The target is the bacterial crossover junction endodeoxyribonuclease RuvC.

Target sequence: MLVLGVDPGSNVTGYGLVEKKNHQLTCVHFGLIKPPAKAPFYQRIYHIFRGIEDIMAHYGPGEMAIEDIFYAKNVKSSLKLGHARGAILVAAAHRGIGVFEYSPLEIKKSVVGYGRAAKEQVRTMVRVILKLKEEPALDASDALAVAVCHLNWSRFATLTANPRHEGSRK

Starting binder sequence: SEQEKKDIKEFLEVMKEMVKEAKKALEKFKKTKDRALYNRLVFLYERMQIVYEKLKKTKDIKKARELVLIMWELQATKAELAAQ

Every structure and every judgment of binding here comes from computation, not from experiment.

The first trial changes M to V at position 71, in the binder's third helix, where the methionine rests against target V112 and M125. Computed binding goes down, and the starting design remains the incumbent. The variant cannot be placed reliably on the target, but a short, branched valine plausibly fails to reach the nonpolar surface that methionine covers.

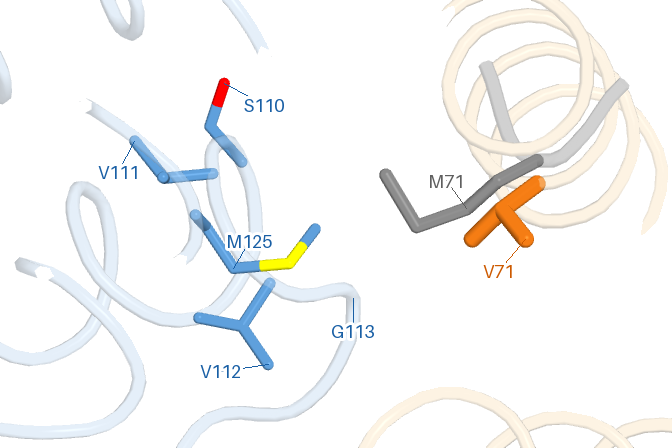
M to V at binder position 71, with the old side chain in gray, the new one in orange and target residues, including V112 and M125, in blue. Dashes in these pictures mark polar contacts in a single prediction; the text follows the consensus of the predictions, so the two can differ.

Next comes L to I at position 69 of the same helix, where the leucine only grazes target H23. Predicted affinity is essentially unchanged, and the edit is not kept. Isoleucine makes no lasting contact, so this exchange of similar side chains probably has little to disturb.

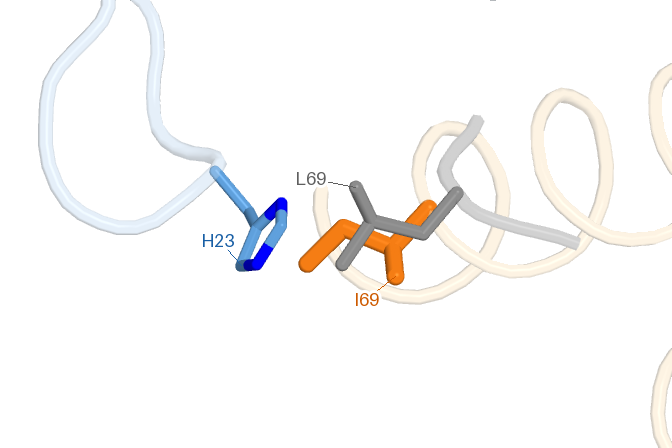
L to I at position 69, beside target H23.

In the binder's first helix, E to R at position 4 replaces a glutamate that has no steady partner on the target. The modelled interface deteriorates sharply. No dependable pose emerges, and direct contacts do not explain why this charge reversal costs so much.

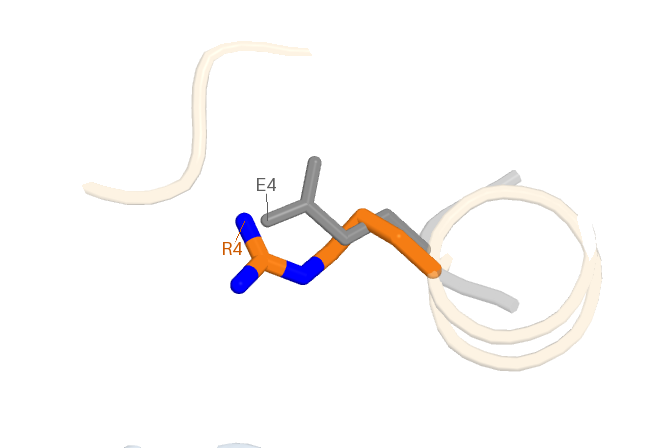
E to R at position 4, with no target residue near enough to draw.

The tryptophan in the third helix lies against target L25, I129 and N152 and hydrogen bonds to the backbone of S110. Changing it, W to D at position 72, is predicted to destabilize the complex. The variant's placement is uncertain, but a small, charged aspartate seems poorly suited to a largely nonpolar site.

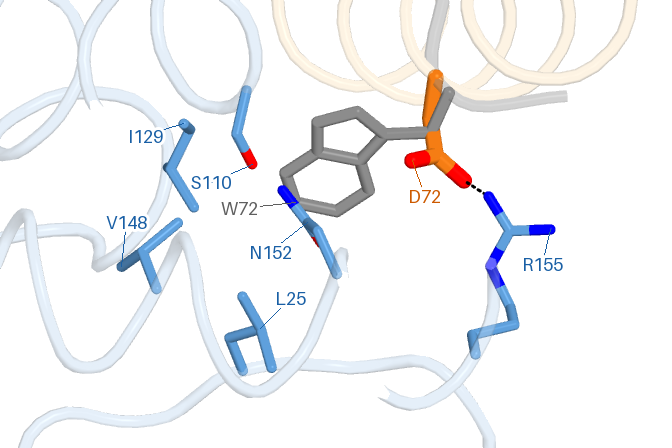
W to D at position 72, among target L25, S110, I129 and N152.

W to H at position 72 puts the same packing and backbone hydrogen bond to the test. The result is a predicted loss, again without a trustworthy pose. Histidine is aromatic and can donate a hydrogen bond, but its single ring is probably too small and polar to stand in for tryptophan.

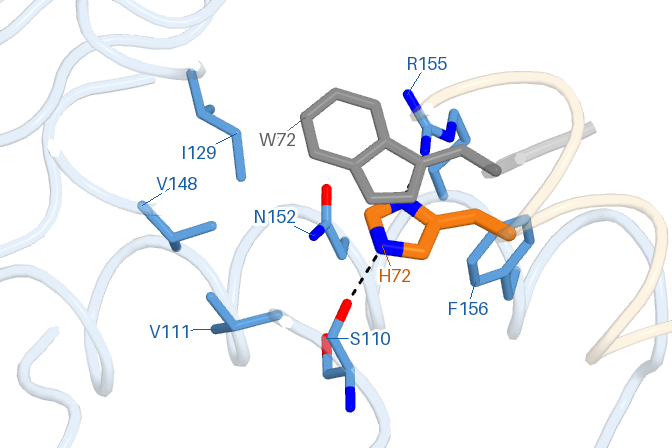
W to H at position 72, with target S110, V111, I129 and N152.

E to D at position 73 shortens a third-helix glutamate that just brushes target R155. Computed binding stays about level, and the incumbent stands. The aspartate forms a salt bridge with R155, while binder W72 and D7 gain packing against target R155 and R127, respectively. Added contacts in a model do not always amount to an advantage.

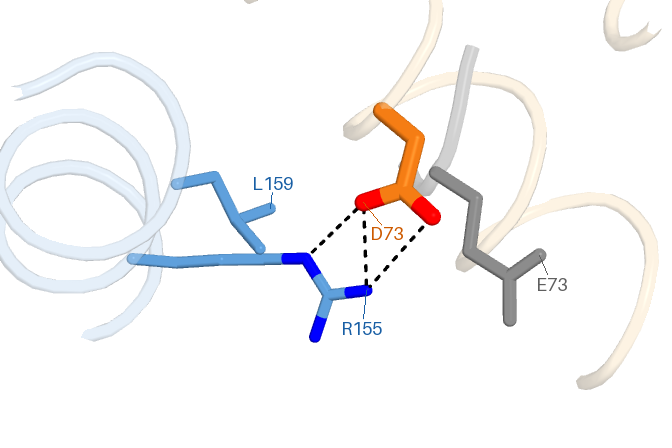
E to D at position 73, near target R155 and L159.

Back in the first helix, F to W at position 11 enlarges a ring that sits on target M125 and V128. Predicted affinity decreases. With no reliable pose to inspect, one can only suspect that tryptophan is too bulky for the space phenylalanine occupies.

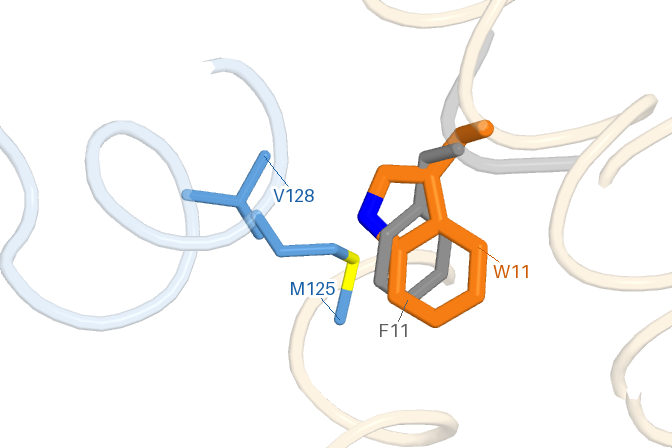
F to W at position 11, next to target M125 and V128.

Near the start of that helix, Q to S at position 3 trims a glutamine in marginal contact with target R127. The modelled interface is about as good as before, and the edit is set aside. Serine has no steady contact, which suggests that the glutamine's light touch contributes little.

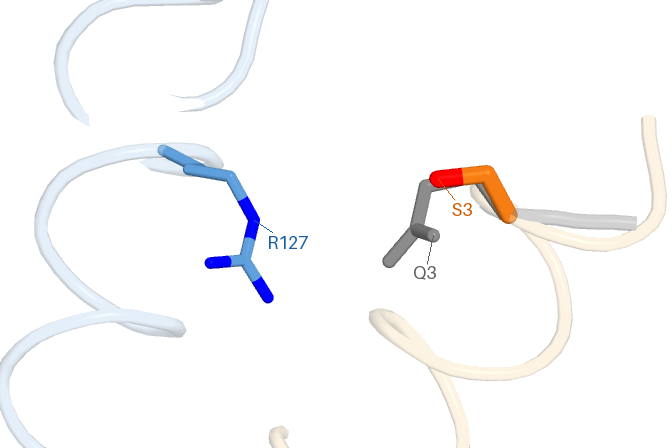
Q to S at position 3, with target R127.

Q to Y at position 3 replaces the same glutamine, at the fringe of target R127, with an aromatic ring. This brings a large predicted gain, and the variant becomes the incumbent. The tyrosine itself has no steady contact in this model, but the binder shifts on the target. Binder E17 gains a salt bridge to target R116, binder F11 trades target M125 for T124, and binder E10 comes close to the like-charged target E120. Binder M18 and V68 lose their packing on target G113 and I129, respectively. The benefit may come from this new seating, though the contacts do not show how tyrosine causes it.

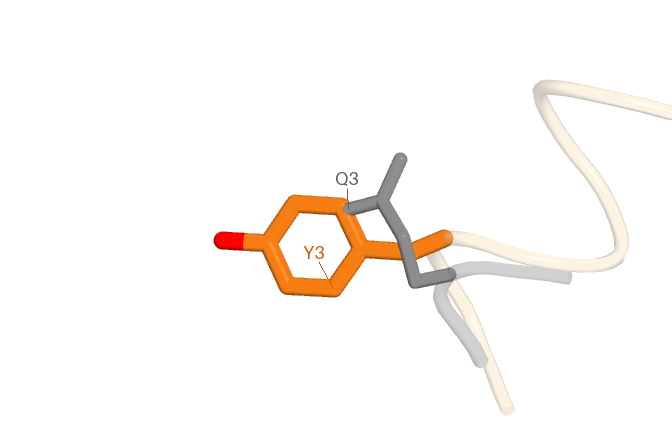
Q to Y at position 3, with the old binder laid onto the new pose and no target residue near enough to draw.

With Y3 carried forward, the next trial is W to I at position 72. In the shifted pose, the tryptophan hydrogen bonds to the backbone of target S110 and V111 and nestles against M125, I129 and V148. Computed binding goes down steeply. The variant has no convincing placement, and the likely lesson is that hydrophobicity alone cannot replace a broad ring bearing a hydrogen bond donor.

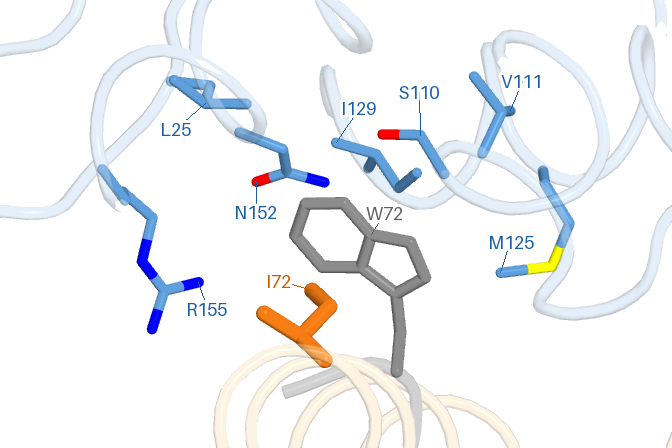
W to I at position 72, laid onto the earlier design's pose, with target S110, V111, M125 and I129.

V to L at position 14 adds one carbon to a first-helix side chain that fits against target V112 and Q121. Predicted affinity decreases greatly. Leucine touches target Q121, T124 and M125 but not V112, while binder M18 and L69 pick up target M125 and V128, respectively. The longer side chain appears to upset a close fit that suits valine.

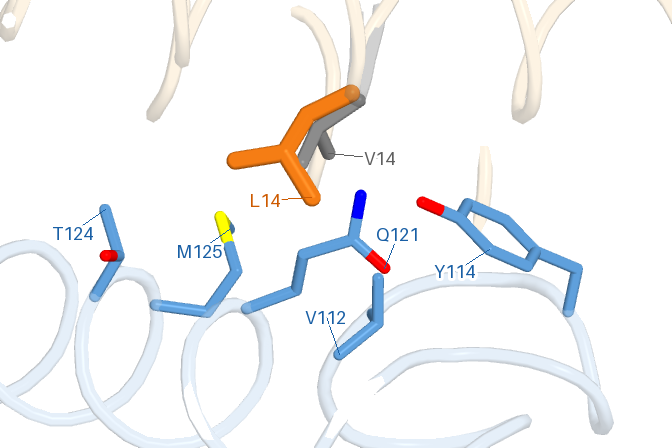
V to L at position 14, among target V112, Q121, T124 and M125.

Farther along the helix, E to Y at position 21 replaces a glutamate that leans on target Y114 and forms a salt bridge with R116. The predicted loss is large. Tyrosine keeps the Y114 contact, but the salt bridge disappears, as does the one from binder E17 to R116. Binder V14 also leaves target V112, although binder M18 gains packing. Losing both acidic partners of the arginine is the likeliest cause.

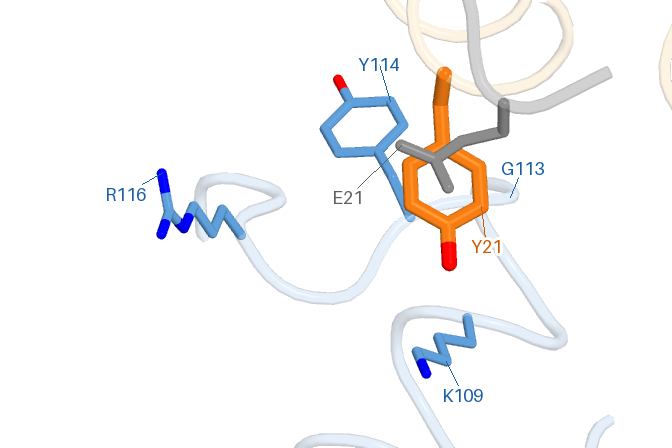
E to Y at position 21, near target Y114 and R116.

Toward the end of the third helix, E to T at position 80 removes a glutamate that pairs with target R155 and touches F156. The modelled interface deteriorates. Threonine contacts target F156 and L159, which apparently does not make up for the missing salt bridge.

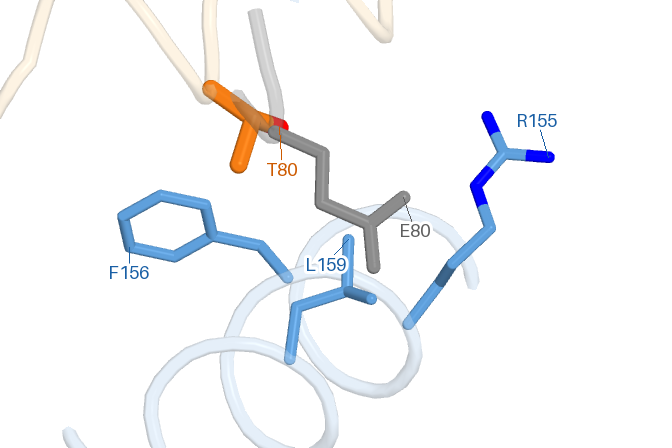
E to T at position 80, with target R155, F156 and L159.

E to I at position 80 puts a fully nonpolar side chain where the glutamate meets target R155 and F156. Computed binding goes down here too. Isoleucine touches F156 and L159, and binder V14 loses its contact with target V112. That both a polar and a nonpolar substitute fall short points to the value of the negative charge.

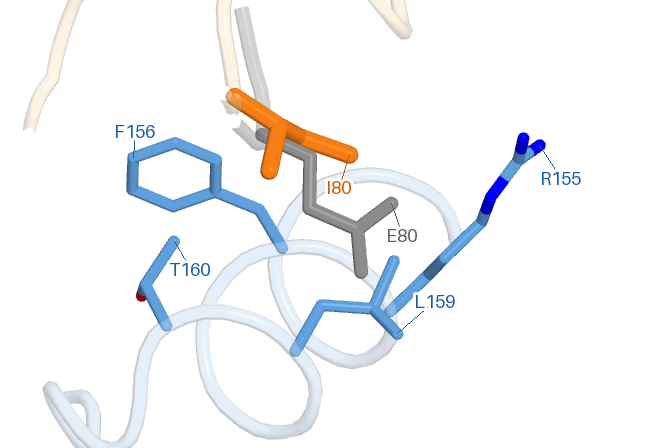
E to I at position 80, with target R155, F156, L159 and T160.

W to F at position 72 exchanges one aromatic residue for another, where tryptophan engages the backbone of target S110 and V111 along with M125, I129 and V148. The edit is predicted to destabilize the complex severely. Phenylalanine touches V111 and I129 but makes no hydrogen bond, and extra packing by binder M18 and L69 does not compensate. Taken together, the substitutions here suggest that the site needs both the size of tryptophan's ring and its NH group.

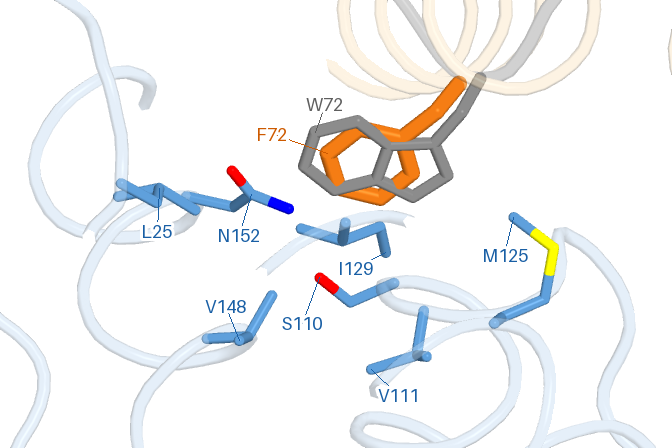
W to F at position 72, among target S110, V111, M125, I129 and V148.

In the first helix, M to N at position 18 replaces a methionine in only glancing contact with target V112, Y114 and M125. Predicted affinity increases, and this variant takes over as the incumbent. Asparagine hydrogen bonds to the backbone of V112 and lies against Y114. A short amide that satisfies a backbone group on the target seems to be worth more here than a loosely placed nonpolar chain.

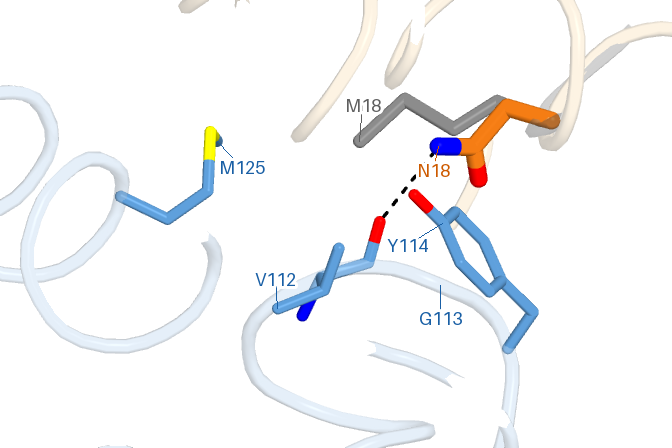
M to N at position 18, beside target V112, G113, Y114 and M125.

With Y3 and N18 in place, E to I at position 10 alters another first-helix residue. The glutamate rests on target Q121 and T124, hydrogen bonds to T124 and the backbone of Q121, and sits near the negatively charged target E120. The modelled interface improves, and the edit joins the incumbent. Isoleucine packs against E120, Q121 and T124, and binder E13 gains a hydrogen bond to Q121. Relief of charge repulsion, combined with a good fit against the carbon portions of these polar residues, probably outweighs the lost hydrogen bonds.

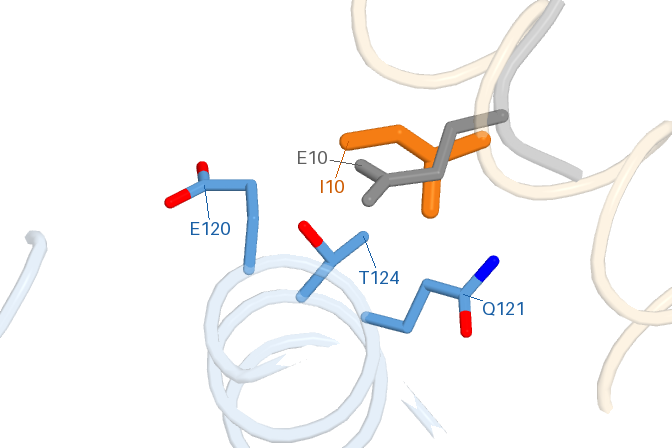
E to I at position 10, with target E120, Q121 and T124.

I to F at position 10 then swaps that isoleucine, seated on target E120, Q121 and T124, for an aromatic residue. Computed binding goes down sharply. Phenylalanine keeps E120 and T124 but loses Q121. The salt bridge from binder K6 to E120 and the hydrogen bond from binder E13 to Q121 also vanish, although binder Q75 gains a hydrogen bond to the backbone of target S110. Being uncharged is evidently not enough, and the ring may crowd its neighbours.

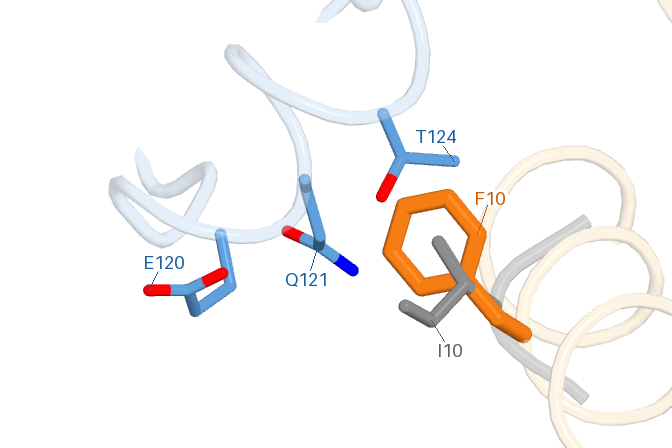
I to F at position 10, with target E120, Q121 and T124.

The best design overall carries Q to Y at position 3, E to I at position 10 and M to N at position 18, for a large predicted gain over the start.

Final binder sequence: SEYEKKDIKIFLEVMKENVKEAKKALEKFKKTKDRALYNRLVFLYERMQIVYEKLKKTKDIKKARELVLIMWELQATKAELAAQ

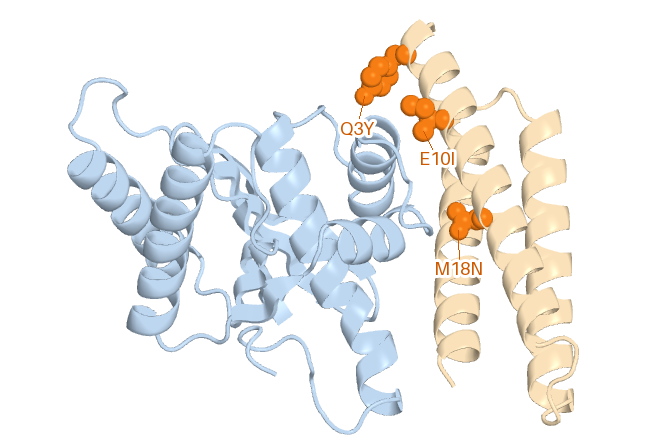
The whole final complex, with the target in pale blue, the binder in pale orange and the side chains that differ from the start as orange spheres.

Against RuvC, the predictions favor a binder whose first and third helices combine close packing with hydrogen bonds to the target's backbone. On the third helix, they favor tryptophan at position 72, which reaches the backbone of target S110 and V111 while covering M125, I129, V148 and N152. On the first, they favor isoleucine at 10 and valine at 14 around target Q121, and asparagine at 18 for the backbone of target V112. Phenylalanine at 11 and methionine at 71 each outperform the one alternative tried in the starting design. Tyrosine is preferred at 3, where it rests on target R127 in the final model, though its benefit may be indirect.

Around this core, the models favor complementary charges: binder E17 and E21 with target R116, and binder E80 with target R155. Binder K6, D7 and E73 also pair with target E120, R127 and R155, respectively, although no trial isolates the worth of those charges. The predictions argue against smaller side chains at 72, extra bulk at 11 or 14, a glutamate or a large ring at 10, removing the acids at 21 or 80, and arginine at 4.